The target is an ArsR family transcriptional regulator from Gammaproteobacteria, or possibly one domain of it. Its binding site is largely helical, pairing hydrophobic side chains with a few basic ones. The binder is a 116-residue nanobody.

Target sequence: MDNQHTIAIFEALSSVVRLDAFRLLVRMGKEGMVAGEMAKTLTVSPANLSFHLKALTQAGLLAVEQQGRFQRYRANIPVIVERIP

Starting nanobody: EVQLVESGGGLVQAGGSLRLSCAASGSISSILLVGWYRQAPGKQRVVVASINEDGSIDYSNSVKGRFTISRDNAKNTVYLQMNSLKPEDTAVYYCWLLLHSIKLYWGQGTQVTVSS

Predicted structure:
């Protein structure tokens, strides 16, 4: 189980877009960032980013909150610190 | 390779204060996030505080208002000032460092014991 979660985390971070998205959200701290702003900042299409954010969220690396019609993402630092040996 | 060494732990009465230090050495070039976690006997490690490269800080709810994280980049040192200590704060405290490469390091830990 520990190895399976660790592999899933590294696989989720094995994309330049996903890695940059994760780094961006770590920098934003508890404030996080809405998906539309992330797409602009990372210079990627909203559709492309949506797939990447979904993969990061499925790996447990991000949390998402619906704020009206916007989705706000935050890095889930405990997953990294508490699970990677 | 990065090495982290914690210090400043000890035995203290409830309501007291301690200041933990974490000295980082080695190939430290690109820090994304640095912080502290603690682990009490028989329990899982829990992140306590973090500070990112821009200086933005986050605390767990259990320590917010009582603990303060800070850093001295010139000395590659991170601090945790712990005030109003409670017996439930008793744990081994570890600093950890996350590089931009997503490599994670932590030290050997320092024991904090808070007696009533």
């Amino acid at each position: 189980m520990d190895n399976q979660h660790t592999i899933a985390i590294f696989e989720a971070l094995s994309s330049v877009v996903r890695l940059d998205a994760f780094r961006l959200l770590v920098r934003m701290g508890k404030e996080g960032m809405v998906a539309g702003e992330m797409a602009k900042t990372l210079t990627v299409s909203p559709a492309n980013l949506s797939f990447h954010l979904k993969a990061l969220t499925q790996a447990g690396l991000l949390a998402v909150e619906q704020q009206g019609r916007f989705q706000r993402y935050r890095a889930n630092i405990p997953v990294i610190v508490e699970r990677i040996p | 390779e990065v090495q982290l060494v914690e210090s400043g732990g000890g035995l203290v009465q409830a309501g007291g204060s301690l200041r933990l230090s974490c000295a980082a050495s080695g190939s430290i070039s690109s820090i994304l996030l640095v912080g502290w976690y603690r682990q009490a006997p028989g329990k899982q490690r829990v992140v306590v505080a973090s500070i990112n490269e821009d200086g933005s800080i986050d605390y767990s709810n259990s320590v917010k208002g009582r603990f303060t994280i800070s850093r001295d980049n010139a000395k590659n040192t991170v601090y945790l000032q712990m005030n109003s200590l409670k017996p439930e704060d008793t744990a081994v405290y570890y600093c950890w460092l996350l590089l931009h490469s997503i490599k994670l390091y932590w030290g050997q830990g320092t024991q904090v014991t808070v007696s009533s």

Numbering is sequential along each chain and follows no antibody scheme. All structures are computed, and the effect of each mutation is judged from a predicted interface score rather than measured.

At the outset, the nanobody's CDR1 and CDR2 meet the target around R23, V26 and R27. CDR3 reaches target L19, F22, R23, I77 and V81, while the framework covers target V81, E82 and P85.

## Step 1: E53Q/S101W

E53Q/S101W is predicted to be neutral and is not retained. In CDR2, Q53 packs against and hydrogen-bonds to target R27, which E53 only grazes, but this brings no net gain. In CDR3, tryptophan remains as marginal to target R23 as serine.

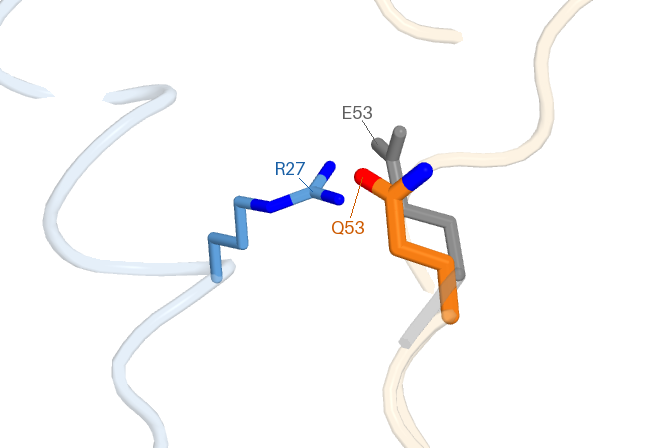
E53Q beside target R27, with the old side chain in gray, the new one in orange and target residues in blue. Dashes in these pictures mark polar contacts in a single prediction; only those that persist from model to model count as bonds in the text.

## Step 2: D54V

D54V is predicted to be strongly beneficial and becomes the current lead. Both side chains at this CDR2 position only brush target R27, so their own contacts do not explain the gain. In the new lead, however, neighboring E53 packs against R27 and forms a salt bridge with it. Removing an adjacent negative charge may help the loop settle.

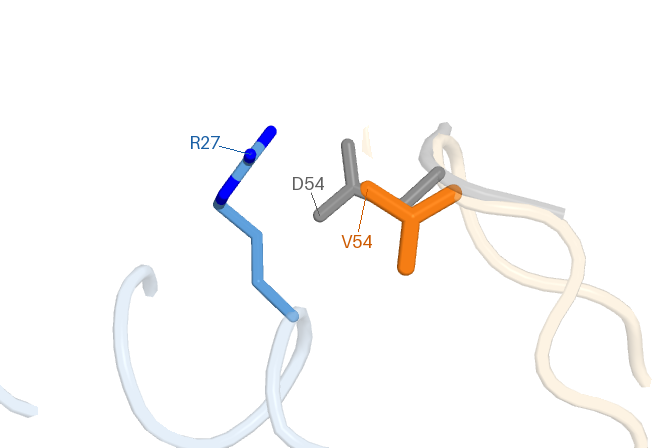
D54V beside target R27.

## Step 3: L104Y

L104Y is inferior by the score and is discarded. Leucine and tyrosine both rest on target V81, so this CDR3 position loses no partner. The larger ring and its polar hydroxyl may fit the aliphatic surface less well.

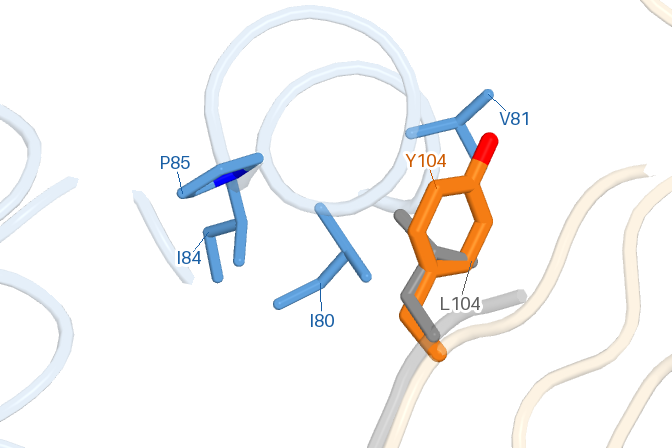
L104Y with target I80, V81, I84 and P85.

## Step 4: L98I/S101R/L104V

The CDR3 combination L98I/S101R/L104V is predicted to be deleterious and is dropped. The shorter V104 gives up packing on target V81 and only skims I80. I98 and R101 make glancing contacts, the latter with the like-charged target R23. Binder W106 gains target I84, but binder K64 approaches the similarly positive target K30. Lost packing at 104 is a plausible cause, though it is not isolated.

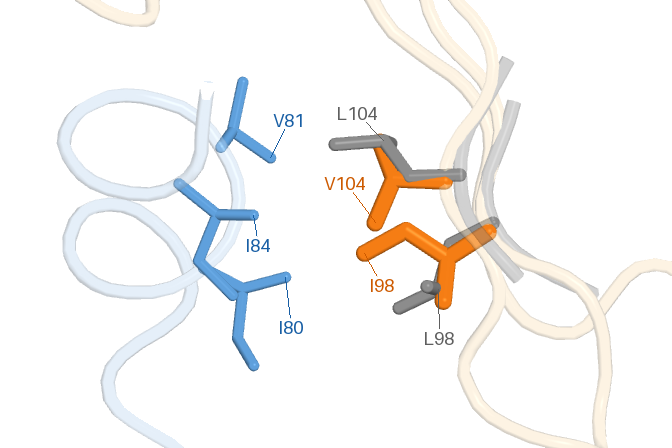
L104V and L98I with target I80, V81 and I84.

## Step 5: L33Y

With L33Y, the design is far inferior by the score, and leucine stays. Tyrosine at this CDR1 position contacts the same target residues, V26 and I77. The likely difficulty is fit, since a space that accepts an aliphatic side chain may be too tight for a phenol ring.

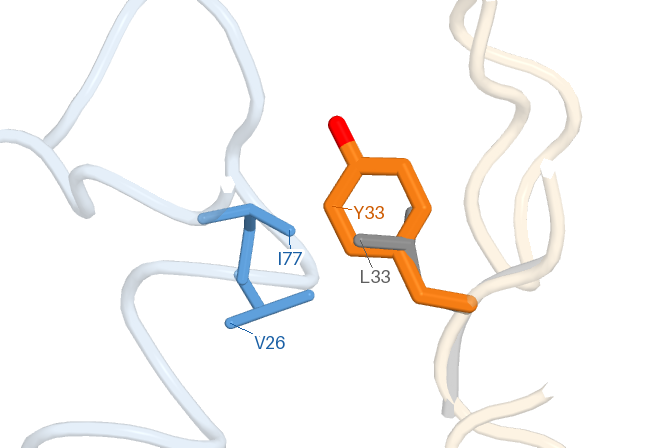
L33Y with target V26 and I77.

## Step 6: L32F/L98I

L32F/L98I is predicted to be deleterious, leaving the current lead unchanged. F32 preserves CDR1 packing against target R23 and V26, and I98 remains peripheral, but binder W96 loses its contact with target I77. Either mutation could be disturbing the nearby hydrophobic packing.

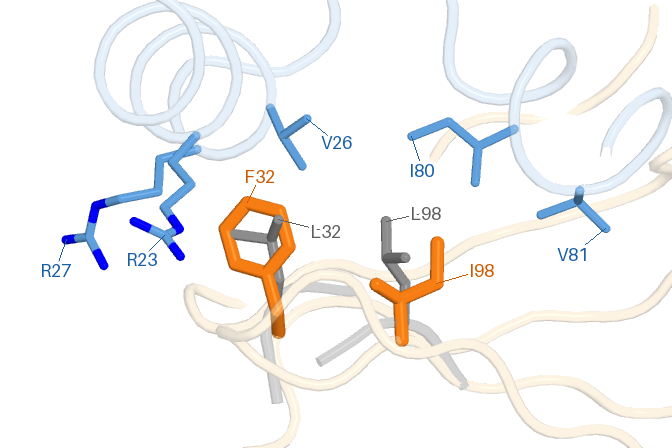
L32F and L98I with target R23, V26, R27, I80 and V81.

## Step 7: S56A

The score is essentially unchanged by S56A, which is not kept. Serine in CDR2 lightly touches target G29 and K30, whereas alanine has no persistent partner. The hydroxyl appears to contribute little.

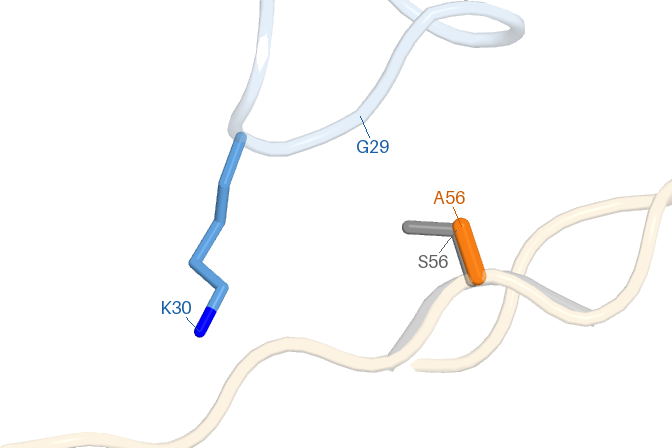
S56A near target G29 and K30.

## Step 8: L32I/E53L

L32I/E53L is predicted to be neutral and is set aside. I32 holds target V26 but releases R23, and L53 forfeits the salt bridge and packing with target R27. Meanwhile, binder H100 packs against R23 and binder V54 against R27. These replacement contacts may offset the losses, suggesting that the salt bridge is dispensable.

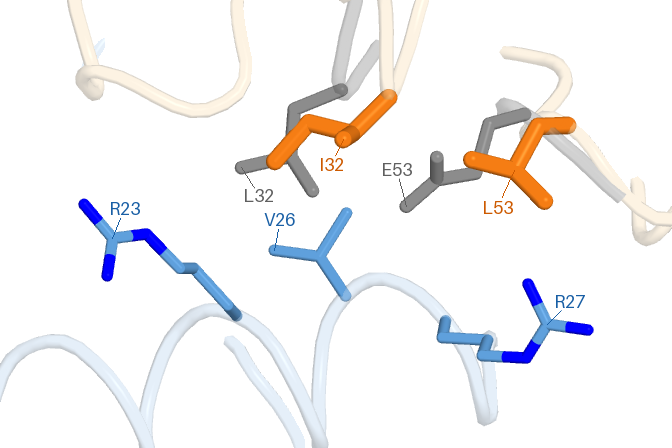
L32I and E53L with target R23, V26 and R27.

## Step 9: N52D/I102L

N52D/I102L is predicted to be severely deleterious and is rejected. In the current lead, N52 of CDR2 hydrogen-bonds to the backbone of target V26 and R27, and I102 of CDR3 lies against target L19 and F22. The mutant cannot be placed reliably on the target, so its contacts cannot assign responsibility.

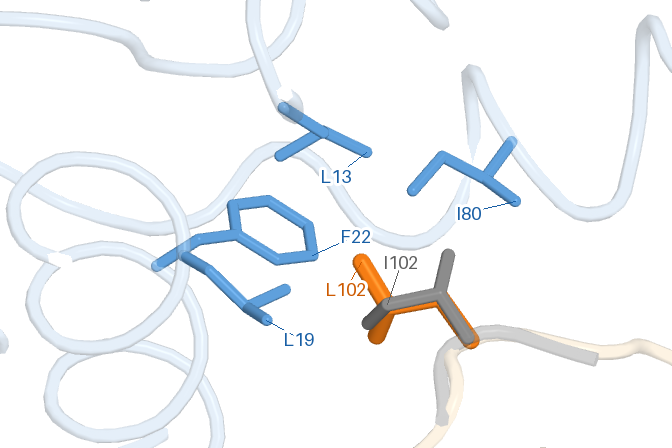
I102L with target L13, L19, F22 and I80.

## Step 10: L33V/N52D

L33V/N52D is far inferior by the score and is not adopted. D52 loses both backbone hydrogen bonds, and V33 loses target I77 while only grazing V26. New contacts from binder I57 to the target K30 backbone and from binder L104 to target I80 do not compensate. Asparagine can donate hydrogen bonds to backbone carbonyls, whereas charged aspartate cannot, which may account for the loss.

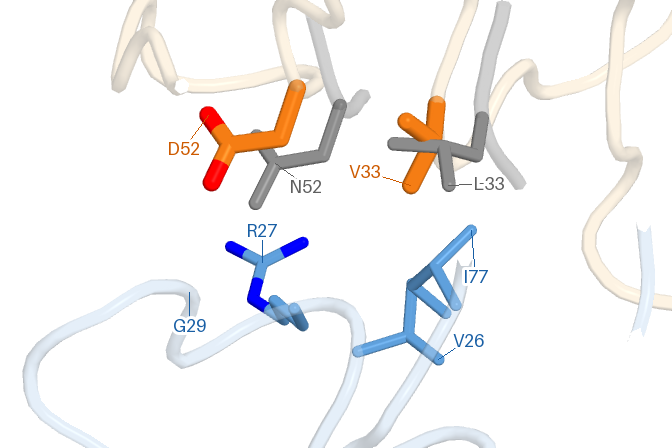
N52D and L33V with target V26, R27, G29 and I77.

## Step 11: N52D/E53H

A strongly deleterious effect is predicted for N52D/E53H, which is also discarded. It alters both the backbone-binding asparagine and the salt-bridge partner of target R27, and no dependable binding mode emerges. N52D is never tested alone, but its presence in three sharply inferior variants makes it the likeliest cause.

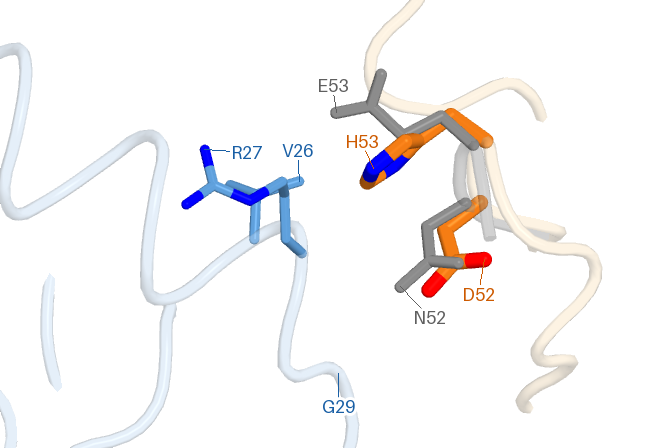
N52D and E53H with target V26, R27 and G29.

## Step 12: S56L/I57F

S56L/I57F is superior by the score and becomes the current lead. L56 brushes target R27, M28 and G29, where serine brushed G29 and K30. F57, like isoleucine, is in only slight contact with target K30. Such light CDR2 contacts do not explain the gain or credit either mutation.

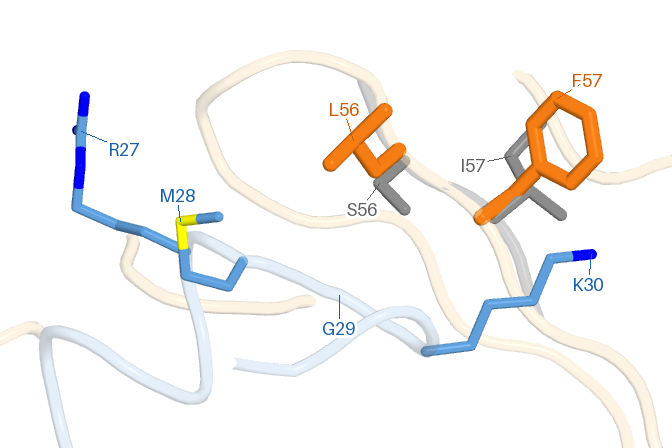
S56L and I57F with target R27, M28, G29 and K30.

## Step 13: S101T

S101T is predicted to be neutral, so serine remains. Threonine, like every residue tried here, stays at the fringe of target R23, suggesting that this side chain matters little to the interface.

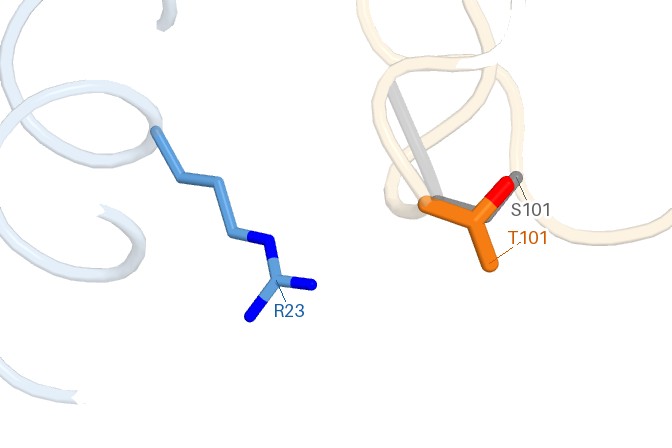
S101T near target R23.

## Step 14: L33V/L56S

L33V/L56S scores about level with the current lead and is not carried forward. This time V33 packs against both target V26 and I77, S56 resumes its light contacts with target G29 and K30, and binder L98 gains packing on target I80. Valine thus seems tolerable at 33 in this background, which further implicates N52D in step 10.

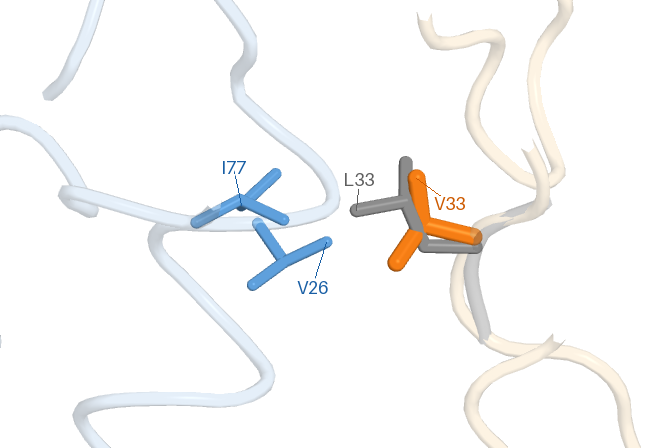
L33V with target V26 and I77.

## Step 15: I28L/L33I/F57T

I28L/L33I/F57T is predicted to be beneficial and becomes the current lead. Binder position 28, in CDR1, makes no lasting target contact before or after. I33 maintains packing on target V26 and I77, and T57 stays marginal to target K30. Elsewhere, binder I102 now reaches target L13. A small adjustment in seating may extend the hydrophobic interface, but no single mutation can be credited.

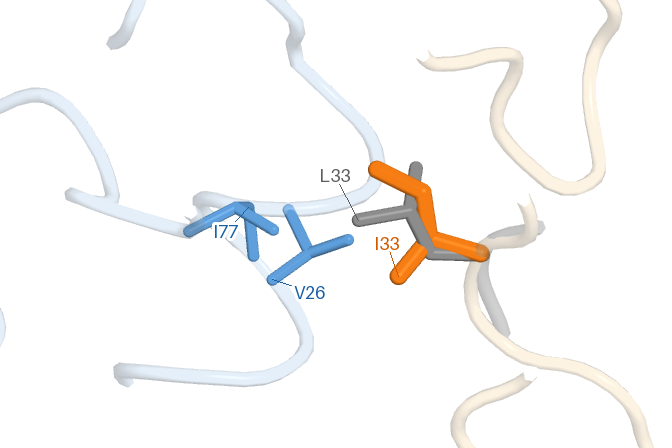
L33I with target V26 and I77.

## Step 16: L32G

L32G is far inferior by the score and is rejected. Glycine abandons the packing against target R23 and V26, and the losses spread: binder N52 loses its hydrogen bond to target V26, E53 its packing on target R27, and I102 its contact with target L13. New contacts from binder T57 to the target K30 backbone and from L98 to target I77 do not make up for this. L32 probably helps position the surrounding loops.

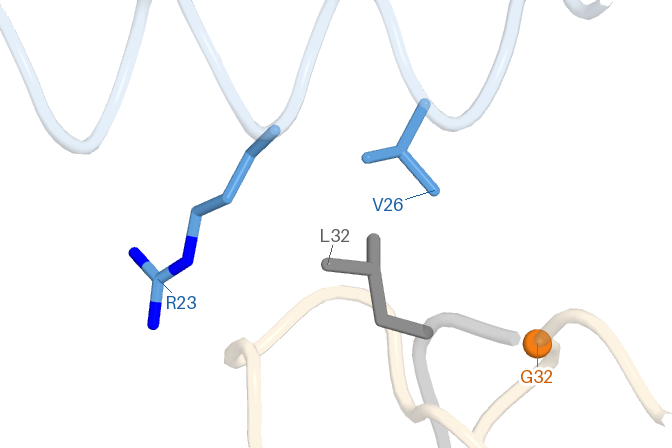
L32G with target R23 and V26.

## The resulting design

The best design is that of step 15, carrying I28L/L33I/D54V/S56L/I57T relative to the start. It is far superior to the starting nanobody by the score, and its interface is predicted with confidence.

Final sequence: EVQLVESGGGLVQAGGSLRLSCAASGSLSSILIVGWYRQAPGKQRVVVASINEVGLTDYSNSVKGRFTISRDNAKNTVYLQMNSLKPEDTAVYYCWLLLHSIKLYWGQGTQVTVSS

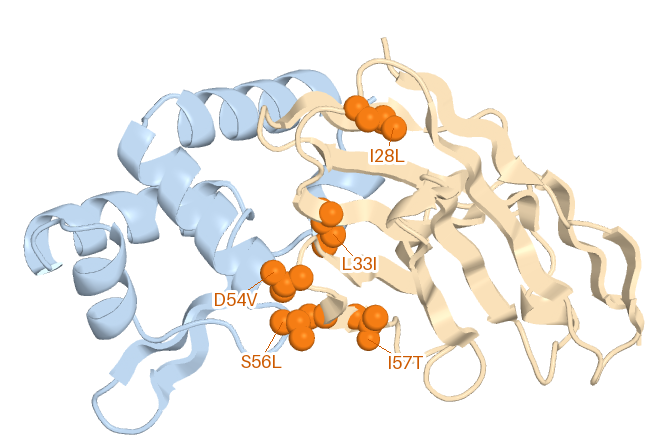
The final complex, with the target in pale blue, the binder in pale orange and side chains that differ from the start as orange spheres.

The predictions favor a binder that covers the target's hydrophobic helical surface with aliphatic side chains. Position 32 suits leucine, or apparently isoleucine, against target V26. Position 33 suits isoleucine or leucine against target V26 and I77, with valine tolerated in one background. In CDR3, the favored design keeps I102 on target L13, L19 and F22, and L104 on target V81. Binder Y37, V47, W96 and W106 extend the packing across target I77 to P85, although they are never varied.

The favored polar contacts are largely to the target backbone: binder N52 to V26 and R27, with the untested H100 to R23, R45 to V81 and I84, and V47 to E82. Binder position 54 favors valine over aspartate, while 53, 56 and 101 appear permissive. The predictions argue against glycine at 32, tyrosine at 33 or 104, and aspartate at 52. With less certainty, because they appear only in combinations, they also disfavor phenylalanine at 32, isoleucine at 98 and valine at 104.